# Fitting a helical minibinder to mucoricin

This site on mucoricin, a ricin-like toxin of the fungus Rhizopus delemar, posed a problem of mixed chemistry. Its strands and loops placed nonpolar side chains among charged ones and exposed backbone groups. A binder had to cover the greasy patches without leaving their polar neighbors cut off from both water and a partner.

The target sequence: MYFEEGRLFFIKSQFNGRVLDVEDGSTEDDANIIVYTQKYEDCLNQLWRYENGYFINAKSAKVLDIRGGEMQPESQIIQYAQKMVEEAANQRWAIDEDGYIFCEARPDLVLDIQGAEDEDCVPVILYERREGEVSANQRWELVPFEG

The starting minibinder, 91 residues long: GMEELAELLRRARASSDPAEAIALVREYVAQARAEGLAPFLAAVFAEILESGDEEYVYQRLMAALEVFLIVTDLELAKAERERFGGKPRHQ

Co-folded model of the target and the binder:
């Protein structure tokens, strides 16, 4: 249900409804992933498609990536050129029933709004999964784009 | 125009031959640039075309085509709505 065929979607935070956003609408490798207020125009940098473990950005065709392949807490999340599956451990993700988006190679590490700050432009990082009410900044919902 | 450009992308997505798909996307980039259309997509495709060997380029193109055809179709539908005052053609 999270991955409707042929659809783009926003990745919306359960914490505050902000969405994953490629900073400044960049199409370059190494651009930071932040959370930002959902846009209704010029929003391609906030839209994604999921396929074979990759989250693919609708503006750049680049994918969510753990910078440098450093699979540890506080690692930066960026966009980067998609790697072949056998080399893509730092670019392959899944989302579970509770809304955690976790790295397949390290399921204990998830996408996290840094510091749980409630504002635009807050970095998204990799962090240890937390349980309970304190984890809302680590839980997401895929919301189909309606056009 | 955009309709002809979209058709090149559809043909590339439908191709199971990497060389054919790559050639169609190269044609897309050349035509888009010559007509001054879709500059961001053309730039992204141009980068992908030069990013590695044939197998790698083909895999990246297939993923990009899935996304960009959705984007292109949305743009074409928006243009049609503006010509018809925002009404669906069948009402």
């Amino acid at each position: 249900m999270y991955f409707e065929e042929g659809r783009l979607f926003f990745i919306k935070s359960q914490f505050n409804g902000r969405v994953l956003d490629v900073e400044d609408g960049s199409t370059e490798d190494d651009a930071n992933i932040i959370v930002y207020t959902q846009k209704y125009e010029d929003c391609l940098n906030q839209l994604w498609r999921y396929e074979n473990g990759y989250f693919i950005n609708a503006k750049s065709a680049k994918v969510l990536d753990i910078r440098g392949g450093e699979m540890q807490p506080e690692s930066q999340i960026i966009q980067y050129a998609q790697k072949m599956v056998e080399e893509a451990a730092n670019q392959r993700w899944a989302i579970d029933e509770d809304g955690y988006i976790f790295c397949e190679a390290r399921p204990d590490l998830v996408l996290d709004i840094q510091g749980a700050e409630d504002e635009d432009c807050v970095p998204v990082i990799l962090y240890e999964r937390r349980e309970g009410e304190v984890s809302a900044n680590q839980r997401w919902e895929l919301v189909p784009f309606e056009g | 125009g955009m309709e002809e450009l979209a058709e090149l992308l559809r043909r590339a997505r439908a191709s199971s031959d990497p060389a054919e798909a790559i050639a169609l996307v190269r044609e897309y980039v050349a035509q888009a640039r010559a007509e001054g259309l879709a500059p961001f997509l053309a730039a992204v495709f141009a980068e992908i075309l030069e990013s590695g060997d044939e197998e790698y380029v083909y895999q990246r193109l297939m993923a990009a085509l899935e996304v960009f055809l959705i984007v292109t179709d949305l743009e074409l539908a928006k243009a049609e709505r503006e010509r018809f005052g925002g009404k669906p053609r069948h009402q």

The binder met the target mainly through its helix 4, with help from helix 3. Each mutant was made from the running best, initially the starting design. All structures and binding outcomes here came from computation rather than experiment.

## 1. I70F

For the I70F mutant, the predicted strength of binding shrank sharply. I70, on helix 4, had rested against the target's G6 and L8, whereas phenylalanine kept only L8. The binder's E66 also lost its salt bridge to target R49, and its V67 left target I56, although its F40 gained target T27 and K59. The ring may have been too bulky to let the helix settle. Isoleucine stayed.

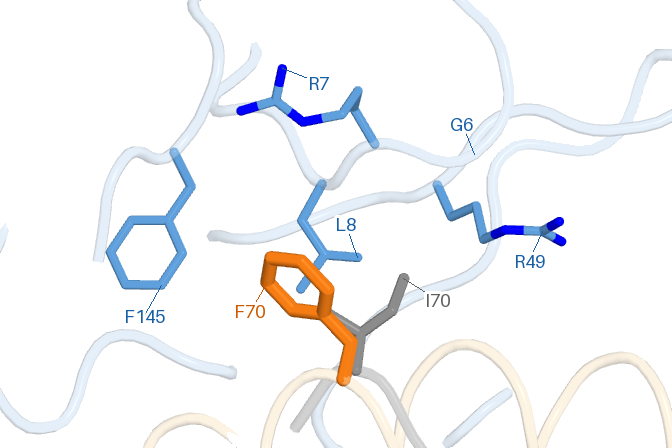
I70F near target G6, L8 and R49, with the old side chain gray, the new one orange and target residues blue. The close-ups each come from a single predicted structure, whose polar contacts are dashed; the discussion ignores those that don't recur across predictions.

## 2. F68M

The binder was modified through F68M, and its predicted affinity rose. On helix 4, F68 had touched the target's K59 and A61. The more flexible methionine touched only A61, and the salt bridge from binder E66 to target R49 disappeared. These losses did not explain the improvement. The mutant became the running best.

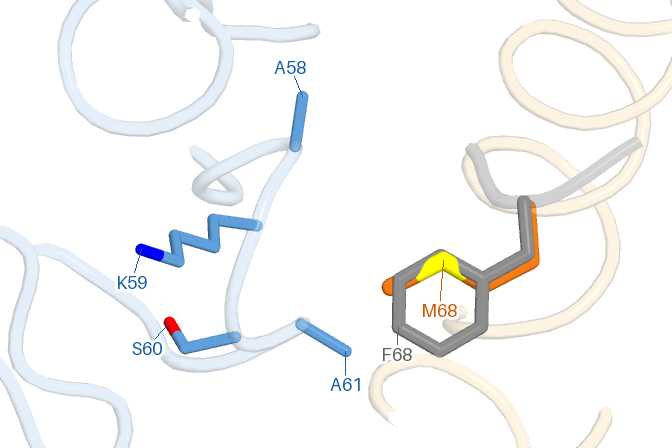
F68M beside target A58, K59, S60 and A61.

## 3. E66S

E66S, placed in the running best, seemed inconsequential for predicted binding. The helix 4 glutamate had lain against the target's R49, while the shorter serine only grazed R49, E51 and I56. Among other shifts, binder R13 gained a salt bridge to target E51, and binder M68 left target A61. Gains and losses may have cancelled, and the change was not kept.

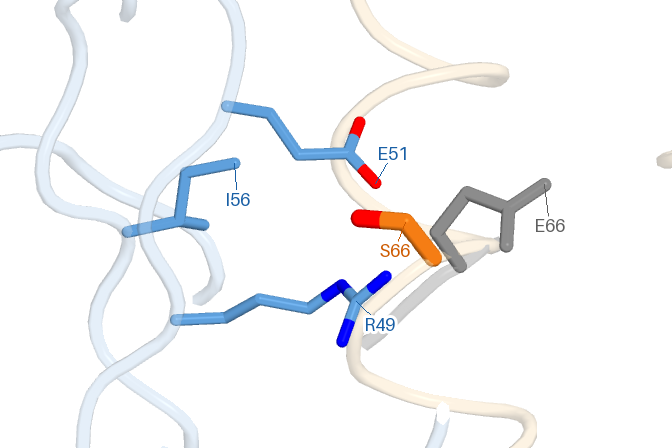
E66S with target R49, E51 and I56.

## 4. R60L

R60L was tried, and binding dropped steeply, per the model. R60, on helix 4, had leaned on the target's loop residue A81. With leucine, the binder could not be placed reliably, so no new contacts could be read. Arginine's reach or charge may have mattered at this spot. The running best kept R60.

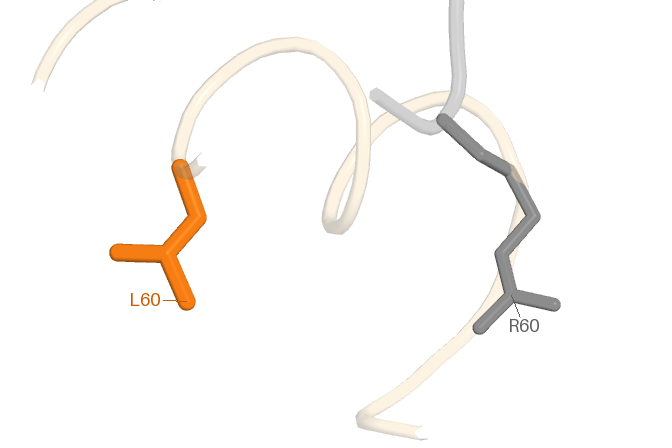
R60L, with the old binder laid onto the new pose and no target residue close enough to draw.

## 5. M62Q

The M62Q mutant's engagement with the target was predicted to remain steady. Neither side chain made a lasting target contact from this helix 4 position, which probably explained the tolerance for a polar amide. Elsewhere, binder E66 regained its salt bridge to target R49 but also approached the like-charged target E5. The change was set aside.

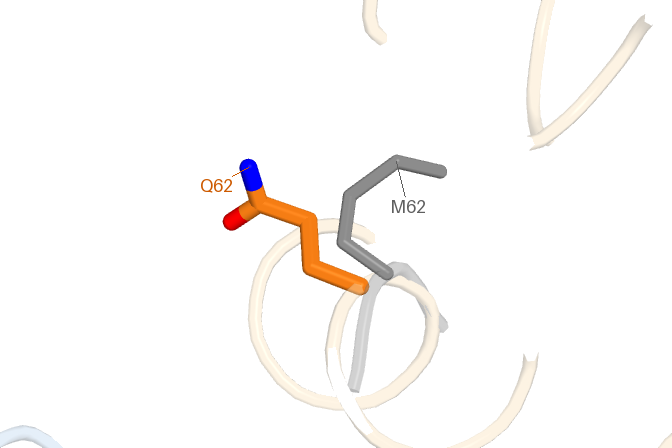
M62Q, with no target residue near enough to draw.

## 6. F40D/V67Q/M68Y

The modelled interaction made by F40D/V67Q/M68Y lost much strength against the running best. On helix 3, D40 kept phenylalanine's contact with target K59 and added a salt bridge. On helix 4, V67 had covered the target's R49, I56 and A58; glutamine traded I56 for A61 and hydrogen-bonded to the backbone of N57 and A58. Binder Y68 lost methionine's contact with target A61.

Polar groups must shed water to pair up, so new hydrogen bonds need not bring a net gain. That cost may have applied here, but no single change could be blamed. None was kept.

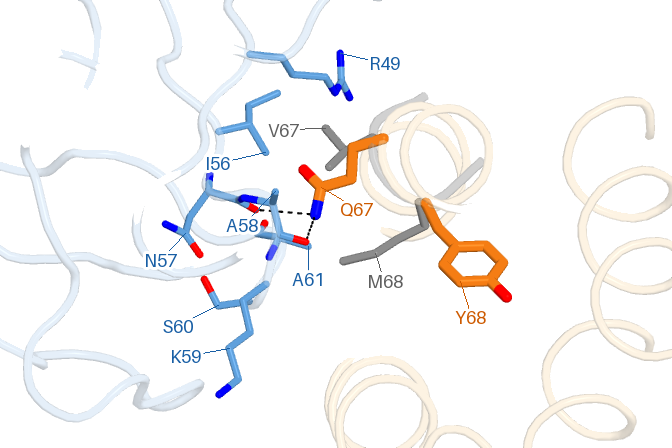
V67Q and M68Y near target R49, I56, N57, A58 and A61.

## 7. Q59F

For the Q59F mutant, the computed strength of binding grew. From helix 4, glutamine had reached only the target's M84, whereas phenylalanine lay along Q82, K83 and M84 of that loop. Even polar residues such as glutamine and lysine have nonpolar stems, and the broad ring probably gained by covering more of this surface. Q59F joined F68M in the running best.

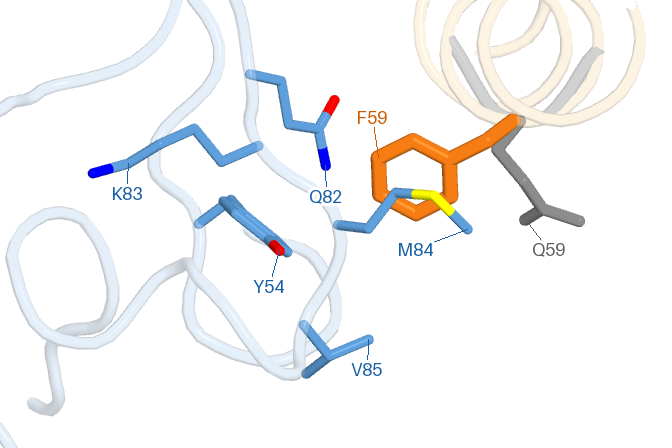
Q59F beside target Y54, Q82, K83 and M84.

## 8. M68F

With M68F, the binder's predicted affinity held steady. The restored phenylalanine touched target K59 as well as A61, while binder V44 moved from target S60 to T27. Methionine's earlier advantage was not evident alongside F59, suggesting that the preference here depended on the rest of the binder. The running best retained M68.

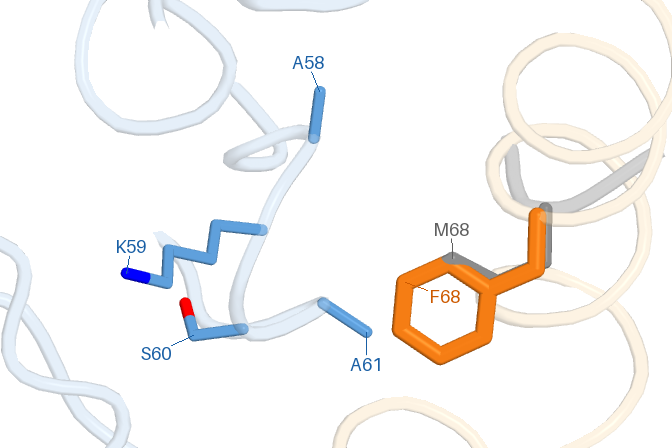
M68F with target K59, S60 and A61.

## 9. E66W

In the model, E66W seemed highly unfavorable to binding. In the running best, E66 lay against target R49 and formed a salt bridge with it; with tryptophan, no dependable binding arrangement emerged. Since uncharged serine had been tolerated, the bulk of the indole was a likelier cause than the lost charge. E66 stayed.

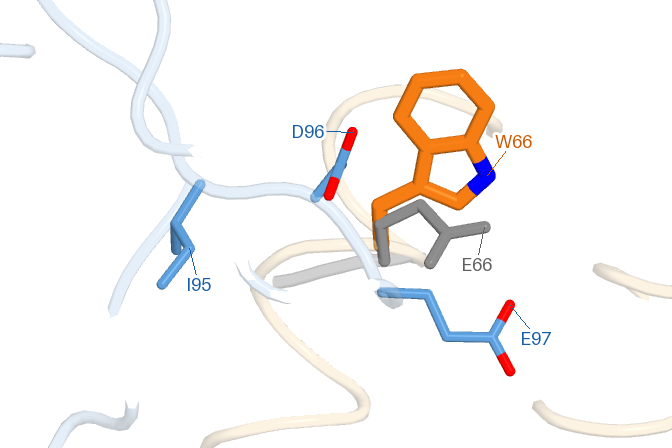
E66W, with the old binder laid onto the new pose and target I95, D96 and E97 drawn.

## 10. E47D/V67Q/V71L

E47D/V67Q/V71L was tried, and predicted binding dropped a long way. On helix 3, E47 had paired with target K62 while sitting near the like-charged D29; the shorter aspartate held no steady contact. Binder Q67 kept target I56 but exchanged valine's packing against R49 and A58 for hydrogen bonds to R49 and the N57 backbone. On helix 4, L71 added target L8 to valine's contact with L44.

Both mutants containing V67Q had fared badly, which cast suspicion on a polar side chain there without isolating it. The running best was unchanged.

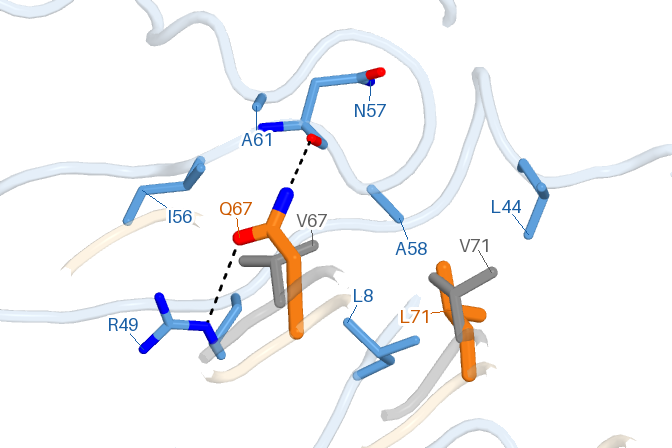
V67Q and V71L among target L8, L44, R49, I56 and N57.

## 11. F59L

The F59L mutant's engagement with the target was expected to fade. Leucine kept target M84 but gave up Q82 and K83, leaving the same footprint that glutamine had made. Being nonpolar was apparently not enough, and the ring's breadth seemed to matter. F59 was retained.

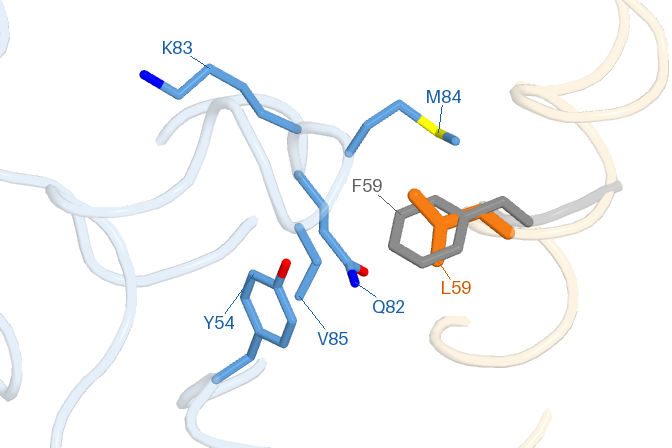
F59L beside target Y54, Q82, K83 and M84.

## 12. L74I

The computed interaction made by L74I kept the strength of the running best. Both isomers met the target's F145 from helix 4, and binder F59 picked up target Y54. The contact with F145 seemed indifferent to where the aliphatic side chain branched. Leucine remained.

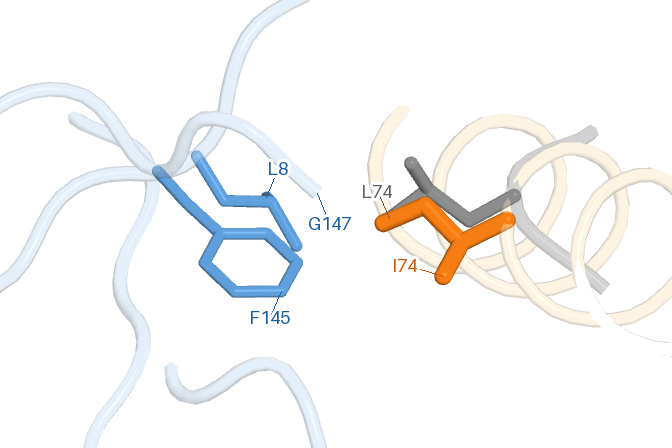
L74I near target L8, F145 and G147.

## 13. F59N/R60I/R81L

For the F59N/R60I/R81L mutant, predicted binding strength shrank greatly. All three changes lay on helix 4, where F59 had covered target Q82 through M84, R60 had met target A81, and the binder's R81 had no stable partner. The mutant's placement was too uncertain to assign contacts. Earlier losses on replacing F59 or R60 made those changes the likelier causes. Nothing was carried forward.

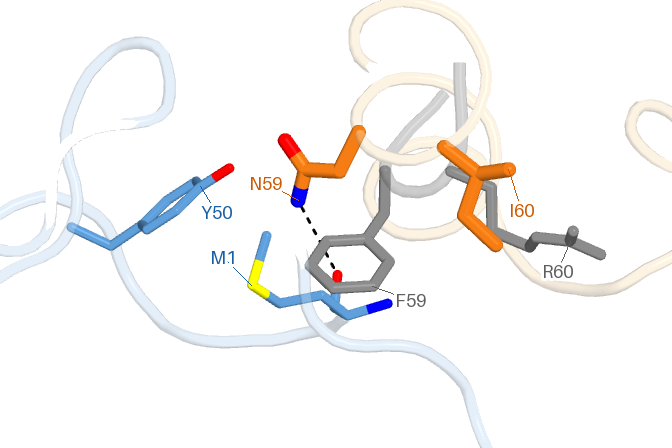
F59N and R60I, with the old binder laid onto the new pose and target M1 and Y50 drawn.

## 14. L41R/A63T/M68F

The binder was modified through L41R/A63T/M68F, and its predicted affinity rose slightly. On helix 4, A63 had only brushed the target's E51, I56 and Q82. Threonine, offering both a methyl and a hydroxyl, nestled against I56 and Q82 and hydrogen-bonded to Q82. Binder F68 regained target K59 alongside A61. On helix 3, R41 skimmed target L44, where leucine had made no lasting contact. Binder E66 and V67 both lost their packing against target R49.

Threonine offered the most plausible explanation, but it was not tested alone. All three changes entered the running best.

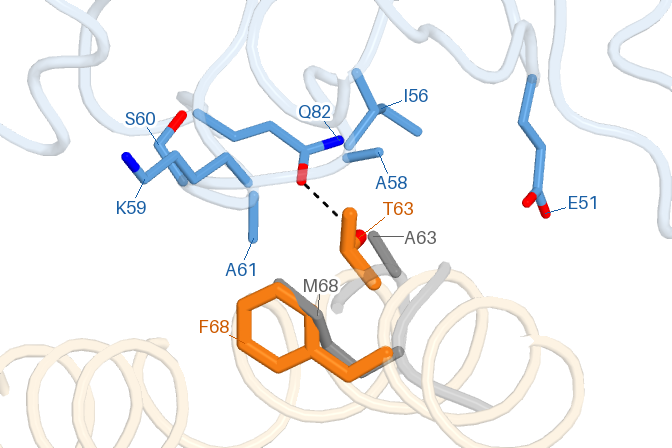
M68F and A63T with target I56, K59, A61 and Q82.

## 15. F40M/E47D/Y56S

Placed in the running best, F40M/E47D/Y56S seemed to make little difference to modelled binding. Binder M40 added target T27 to the existing K59 contact. Binder D47 lost the salt bridge to target K62 and lay near target E28 instead of D29. On helix 4, S56 gave up tyrosine's contact with target M84 and its hydrogen bond to the Q82 backbone. Binder R60 left target A81 and bonded to that backbone instead, perhaps compensating. The changes were not adopted.

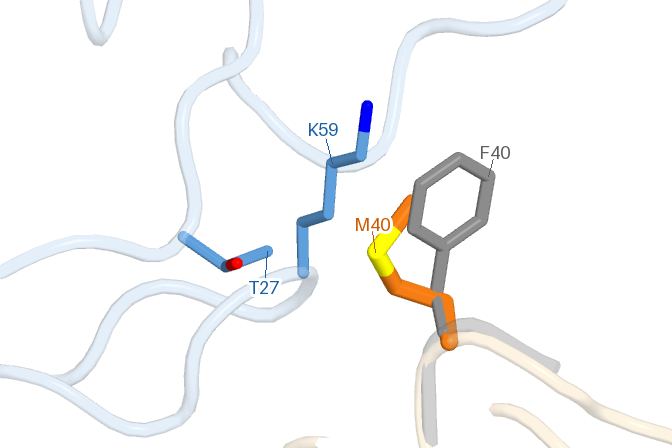
F40M beside target T27 and K59.

## 16. F40D/V67L/K78Y

F40D/V67L/K78Y was tried, and binding held steady, per the model. Binder D40 replaced packing against target K59 with a salt bridge. Binder L67 kept the target's A58 and A61 and added R49, while Y78, on helix 4, lost lysine's salt bridge to target E41. Tolerance of D40 alongside a nonpolar residue 67 suggested that mutant 6 had suffered more from V67Q or M68Y. The running best stood.

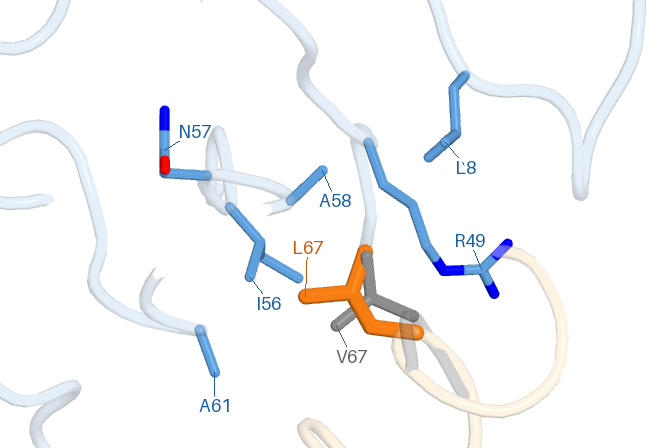
V67L among target R49, I56, A58 and A61.

## The best design and what the target wanted

Mutant 14 was the best overall, with predicted binding far better than that of the start. It differed from the start by L41R/Q59F/A63T, since position 68 had returned to phenylalanine, and its interface was modelled with confidence.

Its sequence: GMEELAELLRRARASSDPAEAIALVREYVAQARAEGLAPFRAAVFAEILESGDEEYVYFRLMTALEVFLIVTDLELAKAERERFGGKPRHQ

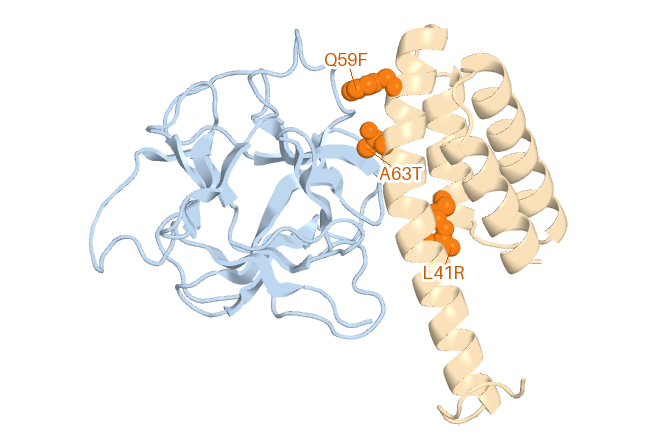
The whole final complex, with the target pale blue, the binder pale orange and side chains that differ from the start as orange spheres.

The predictions favored a largely nonpolar face on binder helix 4. The clearest preference was for an aromatic ring at position 59, spread across the target's Q82 to M84, with arginine kept at binder position 60. Threonine at 63 appeared to suit target I56 and Q82, though its slight gain was shared with other changes. Further along, the favored designs had valine or leucine at 67, phenylalanine or methionine at 68, isoleucine at 70, valine at 71, and leucine or isoleucine at 74.

Binder position 62 accepted glutamine and 66 accepted serine, while 40, 47, 56 and 78 tolerated changes made in combination, so no individual salt bridge appeared essential. The predictions argued against phenylalanine at 70, tryptophan at 66, leucine at 59, branched aliphatic residues at 60 and, less certainly, glutamine at 67. Overall, they favored side chains that fitted the surface closely over simply adding bulk or polar bonds.